# Designing a minibinder against a DUF3077 protein

A histidine stood out on the target's helical face, its ring lying among leucines, valines and charged side chains. The target was a DUF3077 domain-containing protein from Halopseudomonas xinjiangensis, and the binder was a helical miniprotein of 69 residues. All structures and outcomes here came from evaluating modelled interfaces, with nothing measured.

Target sequence: MNAIVQGLAPTSIKTDEGTAFCNTGWVEKQQRLFTVNVGVDITDALQTASDMLDTALTPVNAAGMGEPLVDNNAWLVHHTLESAKAVVDAVHQALKERGINA

Starting binder: SDAIKKIRELKDELEKNSKNPELAKKVGDFVDSAIKALEESEKTGDEDEEVIKILVKIAITLLKAAIKN

Predicted complex (target, then binder):
Amino acid sequence: MNAIVQGLAPTSIKTDEGTAFCNTGWVEKQQRLFTVNVGVDITDALQTASDMLDTALTPVNAAGMGEPLVDNNAWLVHHTLESAKAVVDAVHQALKERGINA
Amino acid sequence: SDAIKKIRELKDELEKNSKNPELAKKVGDFVDSAIKALEESEKTGDEDEEVIKILVKIAITLLKAAIKN
């Protein structure tokens, strides 16, 4: 059995505490609903973000072909993009922290 | 890297040609985050090819969709 090299098993790089996102309530409150959890494998997190974006691009592409993107679908696309960006930011921070450990 | 250079060129094209500046800004902000993560991945020397591949795919796909629509 030669499962010695699980070379893409990056068990050593996990998300660190992320920045909160998804503003709620009125602007001056600066309340935010979500953050990316600590301790998530960065490859798994990025794969999920990629899948979310692929799904959200379906209604965006349909709008380019003549199906109108109405308010609710526009907000869904916006929220998906914001969530995916939060994942990428958490990954970026995790990569920076790895470099400090060197 | 060649991928980061292509991503920056597409970002510039989006900013110059966008009919929806709010969307262009949000896509641009996401792309900036992706570039930072790509630069860190290359700098740390960790051969996480899957991380790089996913980030490049996401950035280019999103930019092309935003430019087209």
């Amino acid at each position: 059995m030669n499962a010695i090299v699980q070379g893409l098993a990056p068990t050593s790089i996990k998300t660190d505490e992320g920045t909160a996102f998804c503003n709620t309530g009125w602007v001056e409150k600066q309340q935010r609903l979500f953050t990316v959890n600590v301790g998530v494998d960065i490859t798994d997190a990025l794969q999920t973000a990629s899948d979310m974006l692929d799904t959200a691009l379906t209604p965006v592409n349909a709008a380019g072909m003549g199906e109108p993107l109405v308010d609710n679908n526009a907000w869904l696309v916006h929220h998906t993009l914001e969530s995916a960006k939060a994942v990428v930011d958490a990954v970026h921070q995790a990569l920076k922290e790895r470099g400090i450990n060197a | 890297s060649d991928a980061i250079k292509k991503i920056r060129e597409l970002k510039d094209e989006l900013e110059k040609n966008s009919k929806n500046p709010e969307l262009a800004k949000k896509v641009g902000d996401f792309v900036d985050s992706a570039i930072k993560a790509l630069e860190e991945s290359e700098k740390t020397g960790d051969e996480d090819e899957e991380v790089i591949k996913i980030l490049v795919k996401i950035a280019i796909t999103l930019l092309k969709a935003a430019i087209k629509n």

That histidine was His92. The binder's second helix ran past it and set Phe30 against the target's Leu53, Ala84, Lys85 and Val88, while the third helix lay along the target's Leu46 and Ser50. Each variant was made from the best design so far, the working design, and compared with it.

## 1. K26E and D46Y

In the K26E/D46Y variant, the predicted interaction with the target was greatly strengthened. In the second helix, Glu26 hydrogen-bonded to the target's His78, as lysine had. In the following loop, Asp46 had only grazed the target's Ile13 and Arg98, whereas Tyr46 settled against Ile13. The binder's Lys57 also gained a hydrogen bond to the target's Ser50.

An aromatic ring plausibly covered the isoleucine better than a carboxylate could, but neither substitution was tested alone. Both were carried forward.

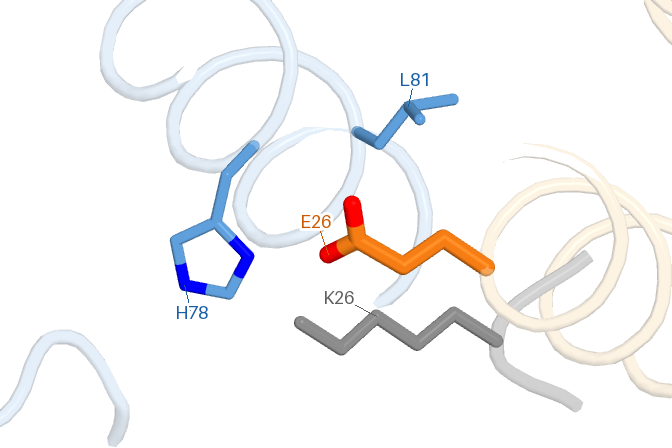
K26E beside the target's His78 and Leu81, with the old side chain gray, the new one orange and target residues blue. Here and below, any dashes link polar atoms that lie close in one sampled model; the text follows the consensus of the predictions, so the two can differ.

## 2. K36R and T44I

K36R with T44I was expected to improve binding. Arg36 kept the lysine's contact with the target's His92, although it came near the like-charged Lys85. At the end of the second helix, Thr44 had touched only the target's Gly99, while Ile44 also reached Leu95 and Arg98.

The larger nonpolar side chain may have suited that leucine and the arginine's hydrocarbon stem, though the credit could not be divided. Both substitutions joined the working design.

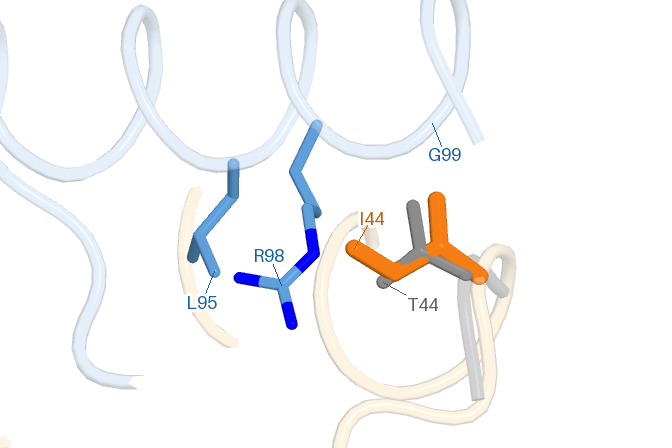
T44I with the target's Leu95, Arg98 and Gly99.

## 3. E40Y

The prediction for E40Y was a setback. In the second helix, tyrosine met the same target residues as glutamate had: His92, Leu95 and Lys96. Nearby, the binder's Ile44 lost touch with the target's Arg98. Perhaps the ring crowded its neighbor, or the negative charge near Lys96 was missed. Glu40 stayed.

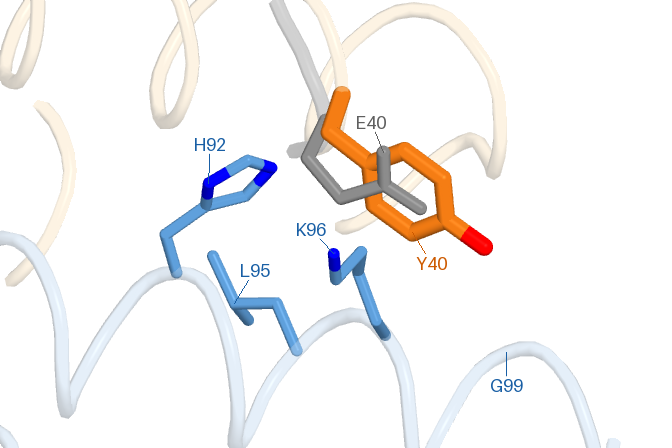
E40Y with the target's His92, Leu95, Lys96 and Gly99.

## 4. E26I and R36Q

The E26I/R36Q variant was modelled to bind less tightly than the working design. Glu26 had rested against the target's His78 and Leu81, and isoleucine kept only the leucine, having no group to hydrogen-bond with the histidine. Gln36 still met the target's His92, without the like-charge encounter at Lys85. The lost hydrogen bond seemed the likelier cost, and the pair was dropped.

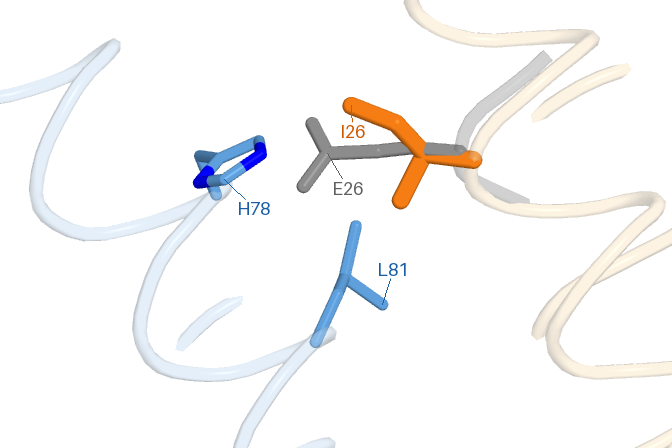
E26I with the target's His78 and Leu81.

## 5. N20D and E50N

According to the model, N20D with E50N likely had no effect on binding. Loop residue 20 only brushed the target's Leu69 in either form. In the third helix, the shorter Asn50 gave up most of glutamate's contact with the target's Thr43, suggesting that this contact counted for little. Neither was kept.

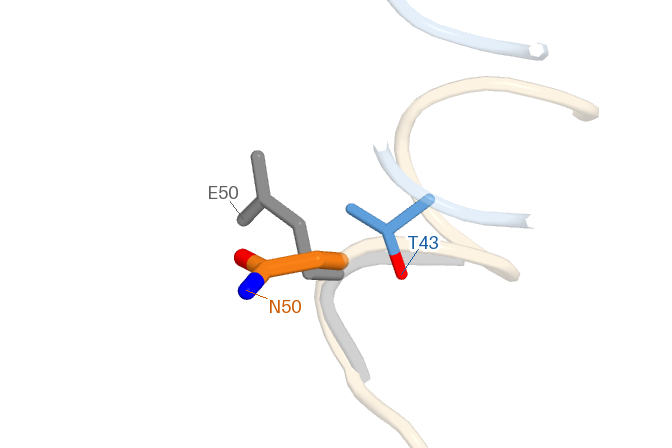
E50N beside the target's Thr43.

## 6. E26D and I44R

The E26D/I44R variant was predicted to bind about as well as the working design. Aspartate preserved the hydrogen bond to the target's His78 and the contact with Leu81. Arg44 touched Gly99 but let go of Leu95 and Arg98.

Elsewhere, the binder's Tyr46 left the target's Ile13, while its Leu23 and Val27 reached the target's Val60 and Leu81, respectively. Gains and losses may have cancelled, and the working design stood.

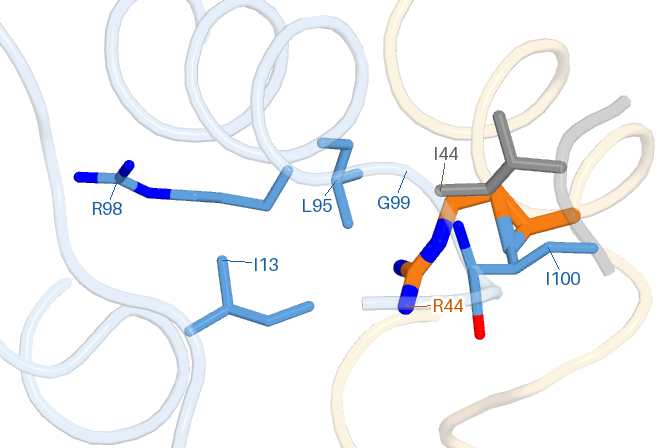
I44R with the target's Ile13, Leu95, Arg98, Gly99 and Ile100.

## 7. S41V

With S41V, the modelled interaction was preserved. Serine, late in the second helix, had scarcely reached the target's Leu95, and valine made proper contact. The binder's Glu40 and Ile44 already lay against that leucine, so there was perhaps little left to gain. Ser41 remained.

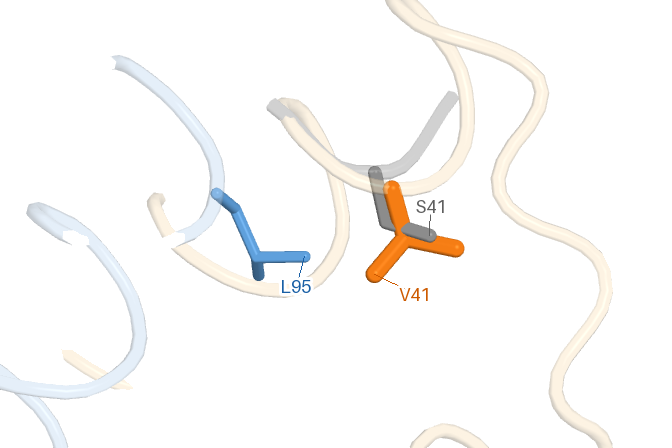
S41V beside the target's Leu95.

## 8. R36D

R36D was expected to leave binding as it was. Aspartate still touched the target's His92 and removed the positive charge near Lys85. That a full charge reversal mattered so little suggested a tolerant position, and made Ile44 the likelier contributor in variant 2. Arg36 was retained.

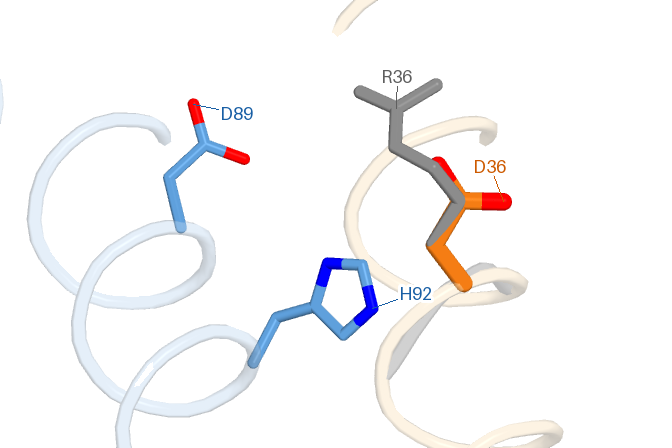
R36D with the target's Asp89 and His92.

## 9. I54H and A65V

For I54H with A65V, both in the third helix, the computed verdict was a setback. His54 kept isoleucine's contacts with the target's Leu46 and Gln47 and added a hydrogen bond to Gln47. Val65 pressed against the target's Leu57, which alanine had only skimmed.

The binder's Lys57 gained a salt bridge to the target's Asp54, but its Ser33 and Leu62 lost the target's Val88 and Leu81, respectively. A polar ring may have been a poor partner for Leu46, though the contacts did not settle the cause. Both substitutions were discarded.

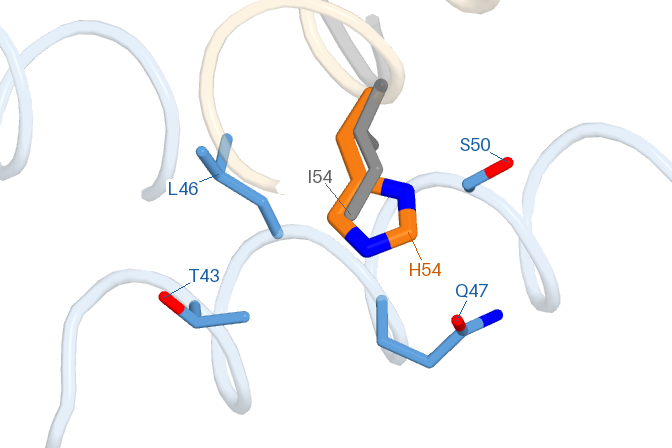
I54H with the target's Thr43, Leu46, Gln47 and Ser50.

## 10. E26Y and K57Y

The E26Y/K57Y variant was predicted to hold the target less tightly than the working design. Tyr26 lay against the target's His78 without glutamate's hydrogen bond or its contact with Leu81. In the third helix, Tyr57 hardly reached the target's Ser50, to which lysine had hydrogen-bonded. Either loss could have mattered, and neither tyrosine was kept.

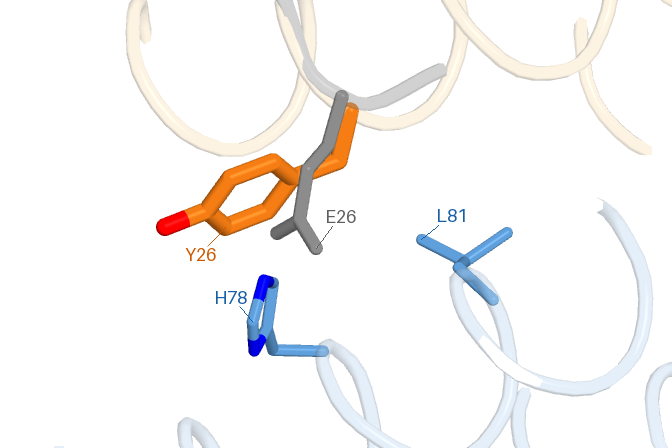
E26Y with the target's His78 and Leu81.

## 11. A37Y

The model indicated that A37Y likely diminished binding. In the second helix, alanine had touched the target's His92, and tyrosine extended to Val91 and Leu95 as well. Other contacts rearranged: some formed, but the binder's Glu26, Ser33 and Ile44 lost the target's Leu81, Lys85 and Arg98, respectively. The bulky ring may have disturbed the seating of the whole helix. Ala37 stayed.

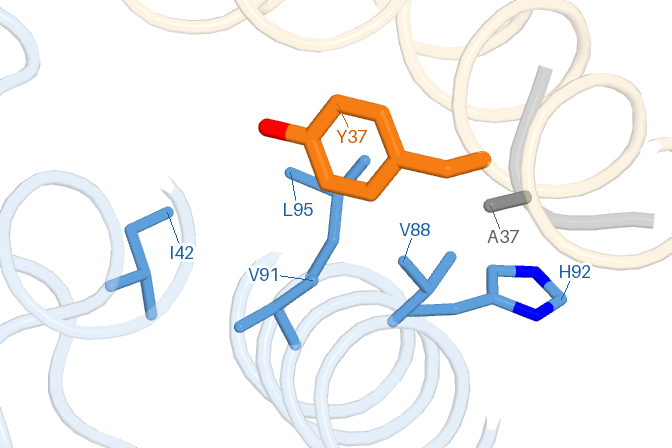
A37Y with the target's Ile42, Val88, Val91, His92 and Leu95.

## 12. E40D and I54S

The E40D/I54S variant was computed to bind far less avidly than the working design. Asp40 hydrogen-bonded to the target's His92 but fell short of Leu95 and Lys96. Ser54 made no lasting contact where isoleucine had covered the target's Leu46 and Gln47, and the binder's Lys57 lost its hydrogen bond. Shortening both side chains probably uncovered nonpolar surface that one new hydrogen bond could not make up for. The pair was rejected.

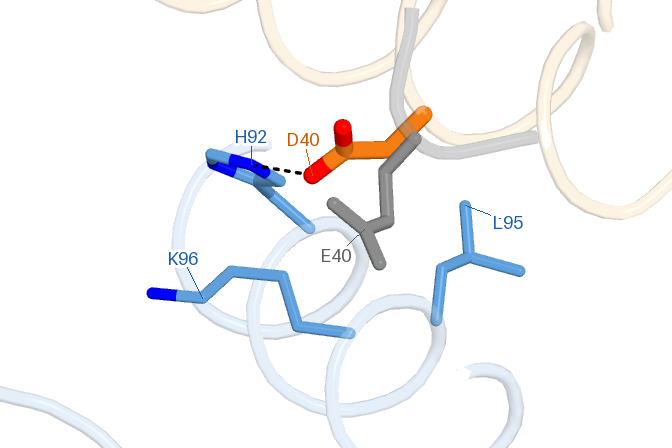
E40D with the target's His92, Leu95 and Lys96.

## 13. K68G

In the K68G variant, the predicted interaction was strengthened. In the binder's tail, lysine had just brushed the target's Gly64, and glycine made only faint contact with Asn61, Gly64 and Met65.

The larger changes lay elsewhere. The binder's Asn69 gave up its hydrogen bonds to the target's backbone, while its Lys19, Leu23 and Thr61 met the target's Gly66, Val60 and Leu57, respectively. A small, flexible residue may have let this end of the binder settle more closely. K68G was carried forward.

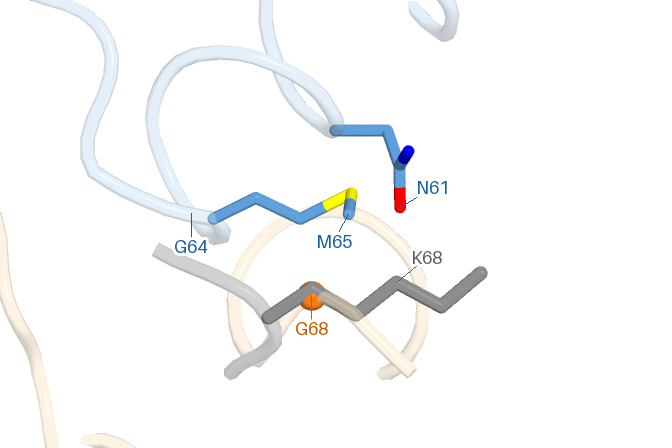
K68G with the target's Asn61, Gly64 and Met65.

## 14. K57H

K57H was expected to leave binding unchanged. Histidine gave up lysine's hydrogen bond to the target's Ser50 and only grazed that residue. The bond therefore looked dispensable, which pointed toward position 26 in variant 10, although tyrosine's bulk at 57 could also have hurt. Lys57 remained.

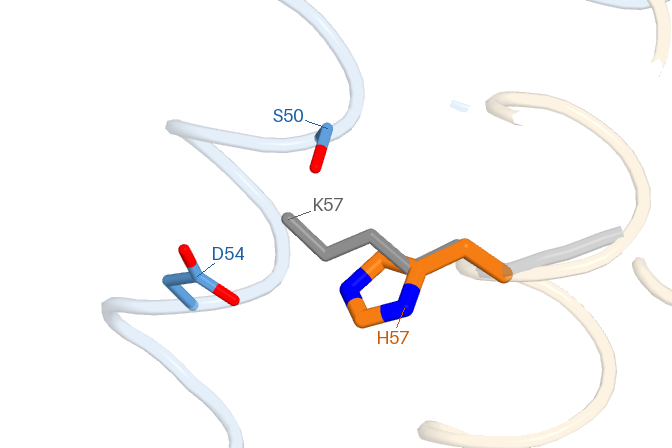
K57H with the target's Ser50 and Asp54.

## 15. G68F

G68F came out as a predicted setback. Phenylalanine merely skimmed the target's Gly64, and the binder's Lys19, Leu62 and Ala65 lost the target's Gly66, Val60 and Asn61, respectively. Like the original lysine, a large side chain here seemed to hinder its neighbors while finding no partner itself. Gly68 stayed.

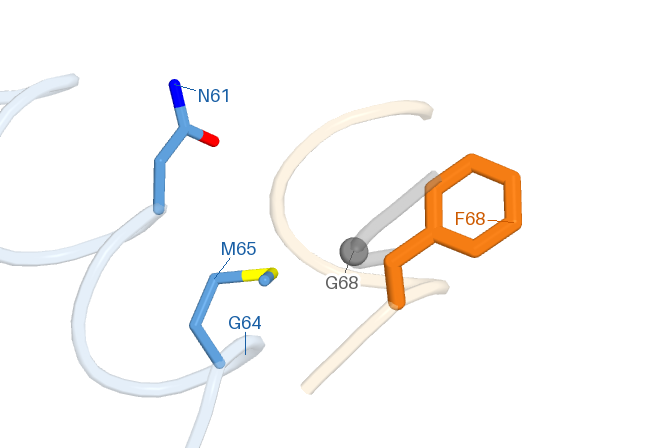
G68F with the target's Asn61, Gly64 and Met65.

## 16. D48I

The D48I variant was modelled to bind less tightly than the working design. Asp48, in the loop before the third helix, had been at the fringe of the target's Thr43. Isoleucine reached the target's Leu46 instead, and the binder shifted position.

Its Val27 and Phe30 gained the target's Leu81, but its Lys19, Leu23 and Ile44 lost their respective contacts with Gly66, Val60 and Gly99. The new nonpolar contact apparently came at the expense of both ends of the interface, and it was not kept.

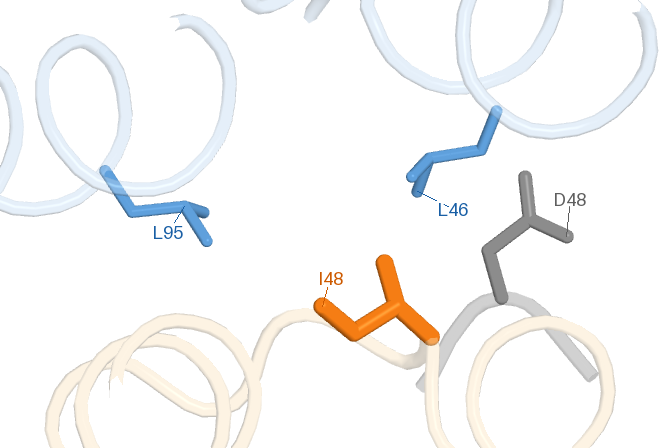
D48I with the target's Leu46 and Leu95, the old binder laid onto the new pose.

## What the predictions favored

The best design overall was variant 13, carrying K26E, K36R, T44I, D46Y and K68G. It was predicted to bind far better than the starting design, with a confidently modelled interface.

Final binder: SDAIKKIRELKDELEKNSKNPELAKEVGDFVDSAIRALEESEKIGYEDEEVIKILVKIAITLLKAAIGN

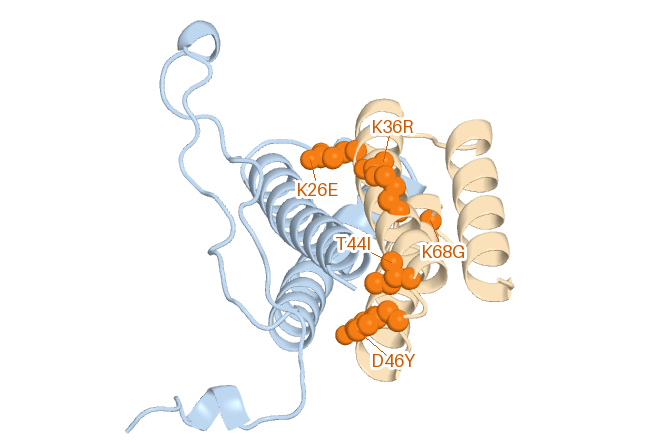
The final complex, with the target pale blue, the binder pale orange and side chains that differ from the start as orange spheres.

The modelled interface rested on a nonpolar core, with the binder's Phe30, Val51, Ile54, Leu55, Ile58 and Leu62 covering the target's Leu46, Leu53, Leu81 and Val88. Of these, only Ile54 was varied, and both variants with a polar residue there fared worse. At one end, the predictions favored Tyr46 near the target's Ile13 and Ile44 near Leu95, though each arrived with another substitution. At the other end, they favored glycine at 68.

Facing the target's histidines, the binder did best with a carboxylate at 26 to hydrogen-bond with His78, and with a small Ala37 and a long Glu40 beside His92. Binder positions 20, 36, 41, 50 and 57 tolerated some change. The predictions argued against aromatic bulk at 37, 40 and 68, isoleucine at 48, and losing the hydrogen bond at 26. Added contacts were not enough when the surrounding interface gave way to accommodate them.